User: The target is the acyl-CoA thioester hydrolase YbgC: MANKFEFQIRVYIEDTDAGGIVYHANHIRYMERTRTEWLRASGVDHYWHQEDYNFVVHKISLKYSRPILMDDLITVTASVVSCKATSFVLQQNIYRGEIMLASGEVELACISSEMKPRRLPDEIRDLIRKELDQD

The starting minibinder is: SRRLKMEEYEAIVKYKLNGKEHDVPVNIIFEENEDGDTSTEFEVSLYSFGEPVLKVVADNFLNLSDEQKEELSKEPGFLELPDNVKLIQLRKN

Modelled complex:
Amino acid sequence: MANKFEFQIRVYIEDTDAGGIVYHANHIRYMERTRTEWLRASGVDHYWHQEDYNFVVHKISLKYSRPILMDDLITVTASVVSCKATSFVLQQNIYRGEIMLASGEVELACISSEMKPRRLPDEIRDLIRKELDQD
Amino acid sequence: SRRLKMEEYEAIVKYKLNGKEHDVPVNIIFEENEDGDTSTEFEVSLYSFGEPVLKVVADNFLNLSDEQKEELSKEPGFLELPDNVKLIQLRKN
């Protein structure tokens, strides 16, 4: 069973419309921030900025169930769903307390400095496989 | 409850990177249910442009009205977007 990383974010007015509701595109930004913190907590965040490869979101599916509101303290999750040679998939959910506000499935692909798919770096692949195998 | 609406779009986004323009295909599926849930899926076919294009497309596409989507679908034309991005084709499937 895959492990689940959690990261708390305070929602500020800059992320909201005039009614205090978070613009839907900011869900993507919260999820990205959480992935960065997941890698930092795992001790592999330096691989995120290597000159010979990058990670990009190839596909994202988002479900919006309830609005995220100004001043919410949200919990954004990240858990590994699957791993391929050049990509991996995360499930990322957004909560207020125990209430799910949104969910997403995010596929990240590793690309070379020539902008072509490449194998996941060994340390990233090993982290993902370890997360998939944890009970 | 019943599904109110499901729409699938094929968009081509012109994205300028390092002085060069690229046509980036993006598949978009939008679904709205009676229970107030909505869902959107974005898939960028050219890996090298994934996240920058996804952020800009999400920022702009999710805010388009049904009338704007219909207008963009009728003409082989354009929506100018900020940040070196231009939606150059939208086709409803």

Model: All structures and outcomes discussed here are computed, not measured in experiments.

User: How would you categorise the binder mutation p.Glu41Leu: affinity-enhancing, affinity-reducing or affinity-neutral?

Model: Affinity-reducing, by prediction. Glu41, on binder strand 3, forms a salt bridge with target Lys59 and a hydrogen bond with target Ser61. Leucine can make neither, which may explain why the variant has no reliable docked position. The starting design remains the current lead.

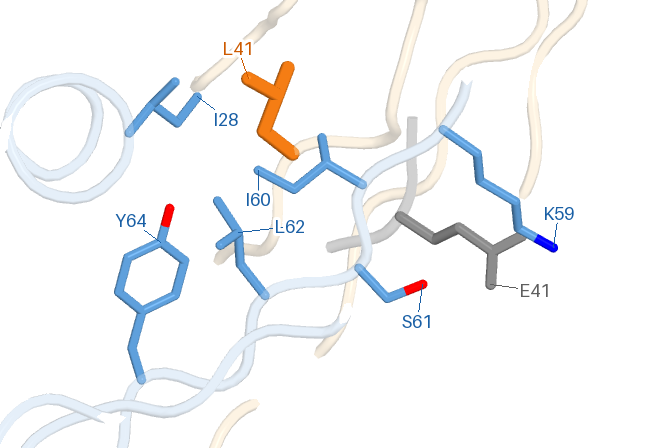
p.Glu41Leu is overlaid on the earlier pose near target Lys59 and Ser61, with the old side chain gray, the new one orange and target residues blue. Each close-up shows one of several predicted models, with close polar atoms joined by dashes; the description keeps to bonds found in a majority of the models.

User: Does the p.Thr40Val variant show enhanced affinity over the current lead?

Model: Yes, predicted affinity is enhanced. This strand position keeps its backbone hydrogen bond with target Leu62 and now also rests against that leucine. Exchanging a hydroxyl for a methyl probably suits the nonpolar neighbour, although binder Ser39 loses its packing against target Lys63. This becomes the current lead.

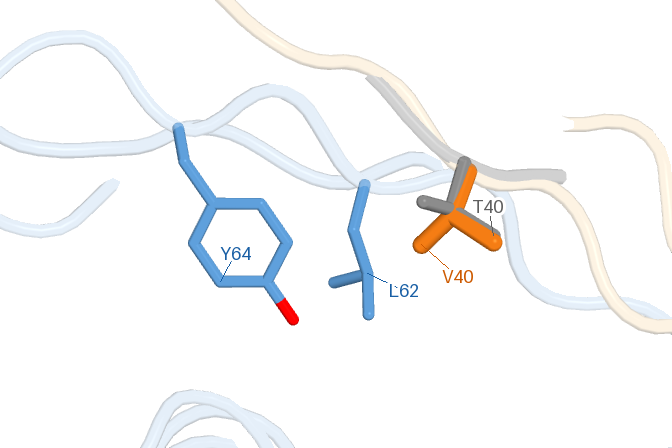
p.Thr40Val is shown with target Leu62 and Tyr64.

User: Suppose p.Glu43Thr, p.Asp59Asn and p.Leu62Phe were introduced together. What would happen to binding?

Model: It is predicted to weaken greatly. In the current lead, strand residue Glu43 lies against target Lys59, while on helix 1, Asp59 pairs with target Arg29 and Leu62 meets target His24. Removing two negative charges beside positive partners may be costly, but no dependable complex emerges to show new contacts. None is kept.

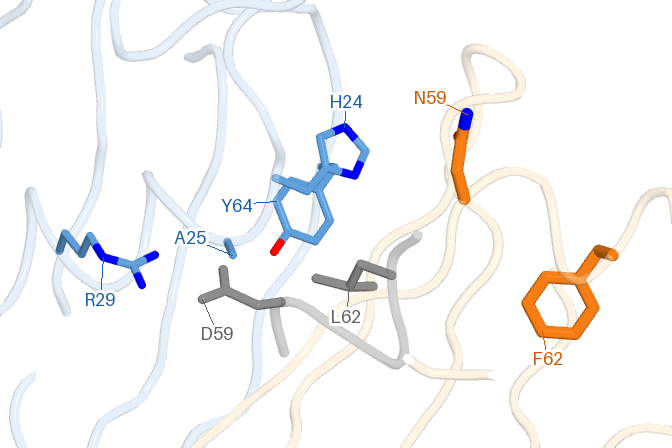
p.Asp59Asn and p.Leu62Phe are overlaid on the earlier pose near target His24, Ala25, Arg29 and Tyr64.

User: Estimate whether p.Leu62Phe alone improves, impairs or maintains binding.

Model: It greatly improves predicted binding. The binder's leucine reaches only target His24, whereas the larger aromatic ring also reaches target Ala25 and Tyr64, apparently filling the site better. This becomes the current lead, and it suggests that the previous loss involves one or both of the other mutations.

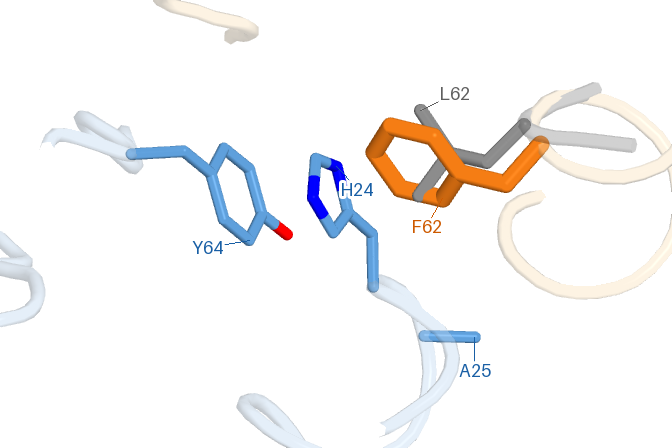
p.Leu62Phe is shown with target His24, Ala25 and Tyr64.

User: How would you categorise p.Glu43Trp with p.Asn63Ile?

Model: Strongly affinity-reducing in the predictions. Binder Glu43 lies against target Lys59, and helix residue Asn63 grazes target Tyr23. The variant cannot be placed reliably. A bulky, uncharged tryptophan may suit the lysine poorly, but the two effects are not separated, and both mutations are dropped.

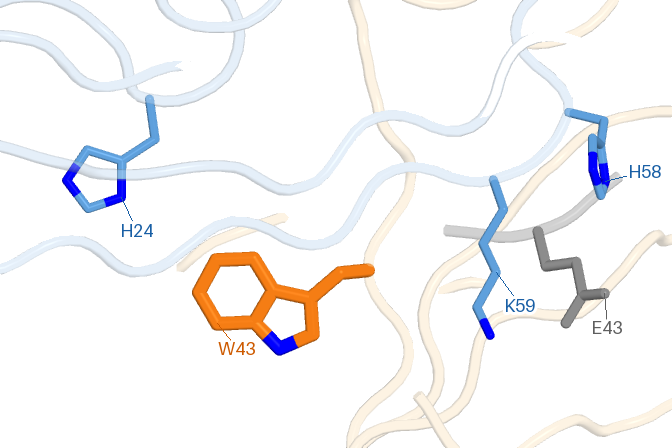
p.Glu43Trp is overlaid on the earlier pose near target His58 and Lys59.

User: Does p.Asn63Val enhance affinity over the current lead?

Model: No, computed affinity is diminished. The asparagine's faint contact with target Tyr23 gives way to no consistent contact. That hardly explains the loss, though valine's branching near the backbone may suit the helix poorly. Asn63 stays.

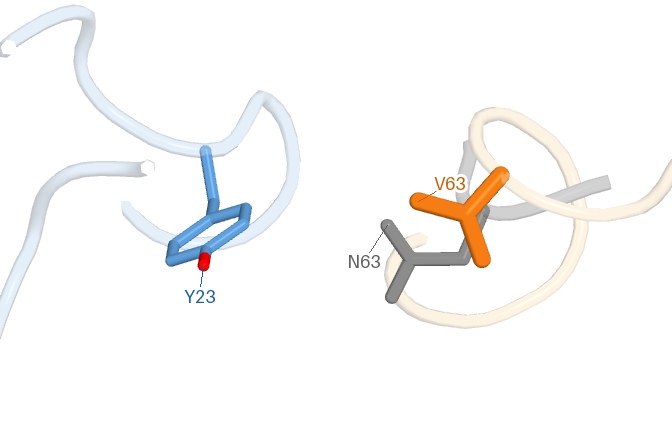
p.Asn63Val is shown with target Tyr23.

User: Suppose the binder carried p.Glu41Ala and p.Phe42Val. What would happen?

Model: Modelled binding would weaken sharply. Alanine gives up the salt bridge to target Lys59 and the hydrogen bond to target Ser61. Valine keeps the backbone bond to target Ile60 but loses the ring's packing against it. Strand pairing seems to need side-chain support, and neither mutation is kept.

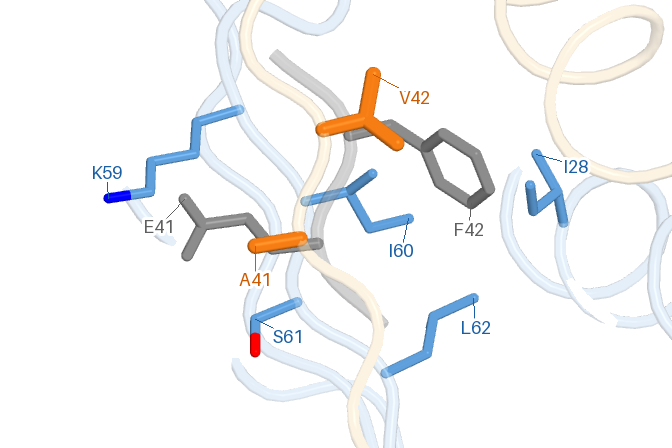
p.Glu41Ala and p.Phe42Val are shown with target Lys59, Ile60 and Ser61.

User: What is your estimate for p.Asp37Ser with p.Leu54Ile?

Model: The pair severely impairs predicted binding. On the binder's strand, Asp37 forms a salt bridge with target Lys63, which serine cannot do. On its helix, Leu54 contacts target Val57. With no trustworthy bound structure for the variant, the cause stays uncertain, and the current lead stands.

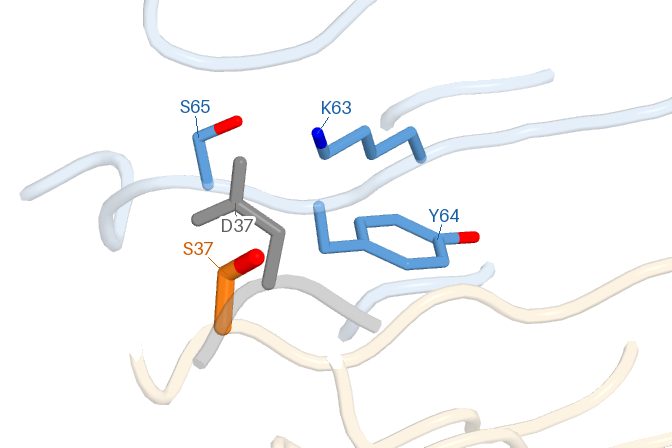
p.Asp37Ser is shown with target Lys63, Tyr64 and Ser65.

User: Which category fits p.Lys55Ala with p.Ala58Met?

Model: Affinity-reducing, as modelled. Shortening binder Lys55 removes the helix's salt bridge to target Glu32. Binder Ala58 contacts target Ala25, and methionine extends to target Ile28 and Leu62 as well, but binder Phe62 loses contact with target Ala25. Either the lost charge pair or crowding could be responsible. Neither is carried forward.

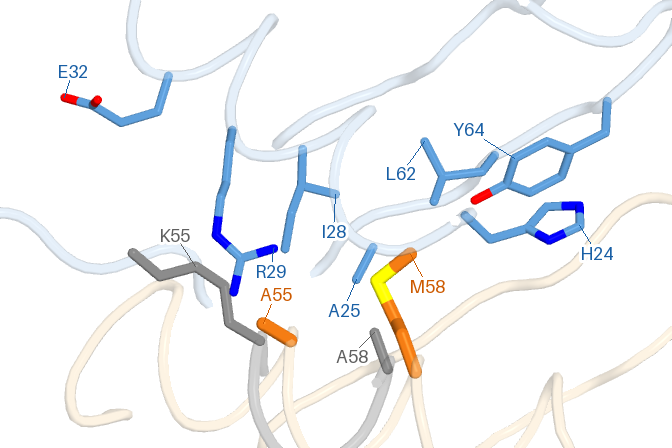
p.Lys55Ala and p.Ala58Met are shown with target Ala25, Ile28, Glu32 and Leu62.

User: Does combining p.Phe42Val, p.Ser48Ala and p.Phe62Leu enhance affinity?

Model: No, expected affinity is diminished. Binder Val42 still contacts target Ile60, and loop residue 48 still contacts target Met115. Leucine at binder position 62, however, keeps target His24 while losing Ala25 and Tyr64. That reversal plausibly contributes, given the earlier single mutation. The current lead is unchanged.

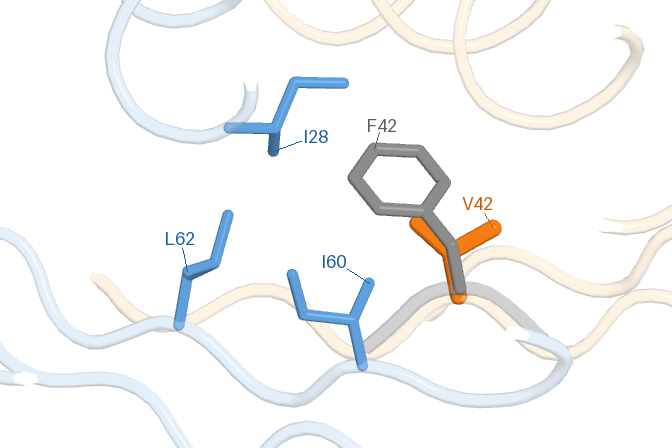
p.Phe42Val is shown with target Ile28, Ile60 and Leu62.

User: Suppose p.Ala58Phe were introduced. How would binding respond?

Model: It is expected to weaken greatly. The ring reaches beyond target Ala25 to His24, Ile28 and Leu62, but binder Phe62 loses target Ala25 and binder Asp59 loses its salt bridge to target Arg29. As with methionine, bulk here seems to disturb neighbouring helix contacts. Ala58 stays.

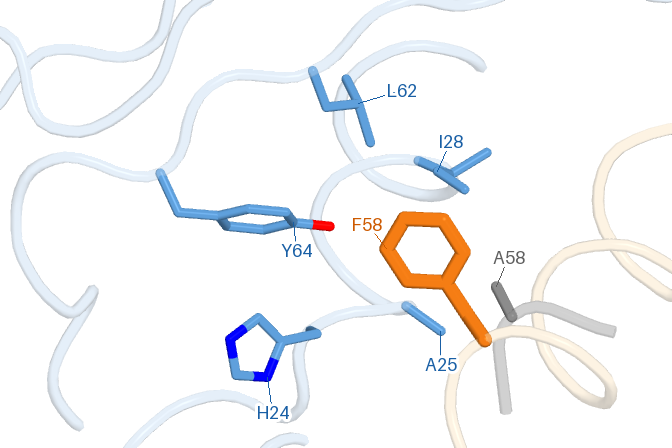
p.Ala58Phe is shown with target His24, Ala25, Ile28 and Leu62.

User: Estimate the effect of p.Ser39Ala.

Model: It strongly impairs computed binding. Both side chains only brush target Leu62 and Lys63 from the strand. Binder Phe62 loses contact with target Ala25, but the contacts do not readily explain so large a drop. Ser39 stays.

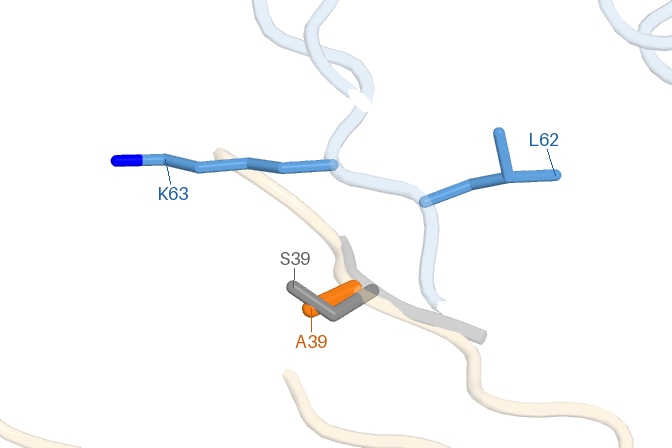
p.Ser39Ala is shown with target Leu62 and Lys63.

User: How would you categorise p.Asp37Ser, p.Ser48Gly and p.Val56Leu together?

Model: Affinity-enhancing, by prediction. Binder Ser37 still touches target Lys63, without the salt bridge. Binder Gly48 only skims target Met115, while its loop neighbour Phe49 now settles against that methionine, perhaps helped by glycine's flexibility. Binder helix position 56 has no stable target contact before or after. No single mutation can be credited, and all three enter the current lead.

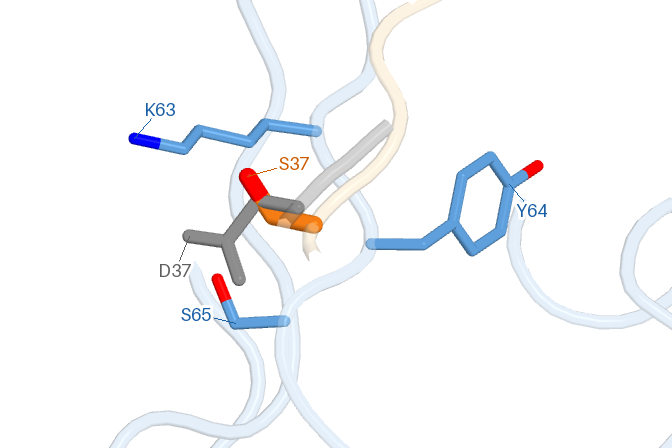
p.Asp37Ser is shown beside target Lys63, Tyr64 and Ser65.

User: Does the variant with p.Leu54Ile and p.Lys55Leu show enhanced affinity?

Model: Yes, modelled affinity is enhanced. Binder Ile54 contacts target Ile60 as well as Val57. Binder Leu55 gives up the salt bridge to target Glu32, stays against target Arg29 and adds target Ile28. Broader hydrophobic packing probably outweighs the lost charge pair, though the contributions are not separated. Both join the current lead.

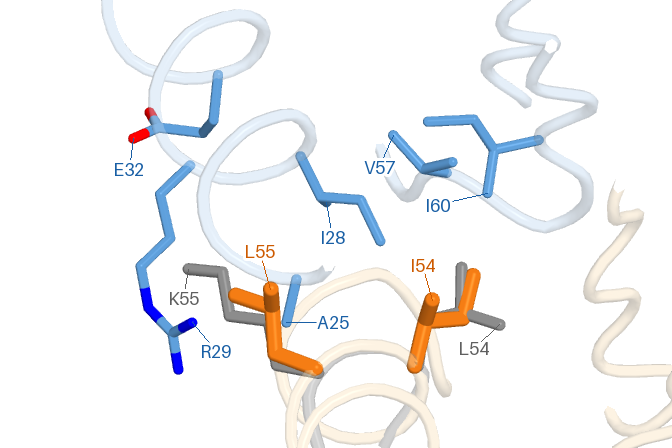
p.Leu54Ile and p.Lys55Leu are shown with target Ile28, Arg29, Glu32, Val57 and Ile60.

User: Suppose p.Ile54Tyr were introduced. What would happen?

Model: Predicted binding would fall steeply. Tyrosine keeps the contacts with target Val57 and Ile60 and adds hydrogen bonds to the backbone of target Val57 and His58. These contacts do not explain the loss, though the ring may be too large for the space. Ile54 stays.

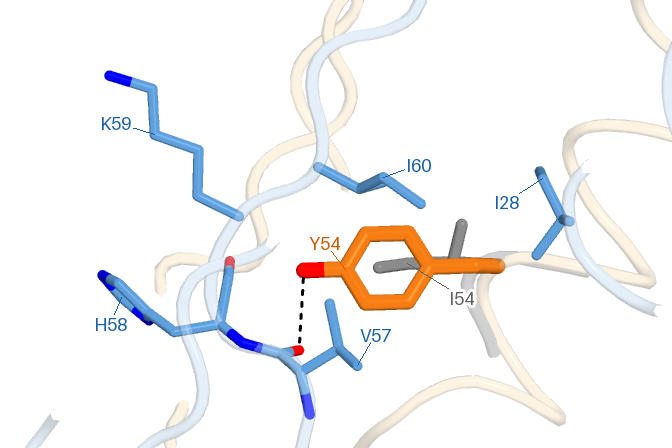
p.Ile54Tyr is shown with target Val57, His58 and Ile60.

User: Estimate whether p.Asn63Leu improves, impairs or maintains binding.

Model: It is predicted to maintain binding at about the same level. Leucine rests against target Tyr23, which asparagine only grazes, but this contact appears to add little. The current lead keeps Asn63.

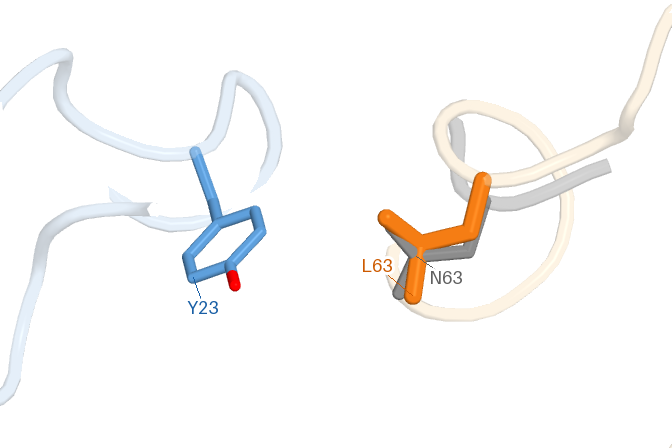
p.Asn63Leu is shown with target Tyr23.

User: Which design ranks best overall?

Model: The design carrying p.Asp37Ser, p.Thr40Val, p.Ser48Gly, p.Leu54Ile, p.Lys55Leu, p.Val56Leu and p.Leu62Phe. It has a confidently modelled interface and far better predicted binding than the start.

Its sequence is: SRRLKMEEYEAIVKYKLNGKEHDVPVNIIFEENEDGSTSVEFEVSLYGFGEPVILLVADNFFNLSDEQKEELSKEPGFLELPDNVKLIQLRKN

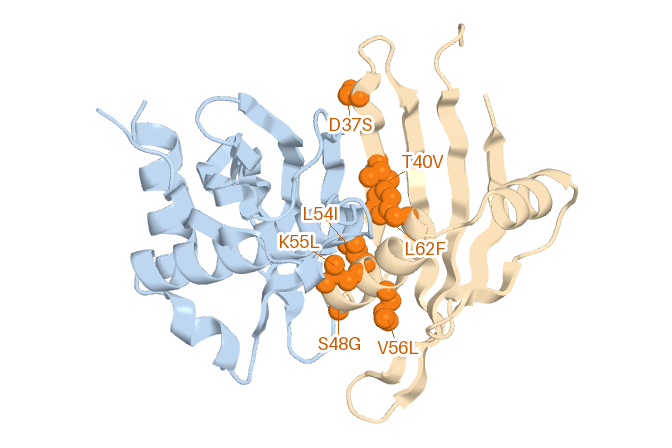
The final complex shows the target in pale blue, the binder in pale orange and side chains that differ from the start as orange spheres.

User: What does this target want from a binder?

Model: The predictions favour a strand whose positions 38, 40, 42 and 44 pair with the backbone of target Tyr64, Leu62, Ile60 and His58. On the binder, nonpolar Val40 and Phe42 cover target Leu62 and Ile60, while acidic Glu41 and Glu43 lie beside target Lys59, with Glu41 hydrogen-bonding to target Ser61.

On the binder's helix, they favour aromatic Phe62 against target His24, Ala25 and Tyr64, and aliphatic Ile54 and Leu55 together against target Val57, Ile60 and Ile28. Binder Glu51 and Asp59 add salt bridges to target Arg35 and Arg29, and the binder's aromatic loop residues Tyr47 and Phe49 cover target Ile111, Pro117 and Met115.

In the binder, the predictions argue against leucine at 41, alanine at 39, valine at 63, tyrosine at 54 and bulk at 58. Replacing Glu43 also looks risky, though that evidence comes only from combined mutations. Extra contacts seem most useful when the side chain fits without disturbing its neighbours.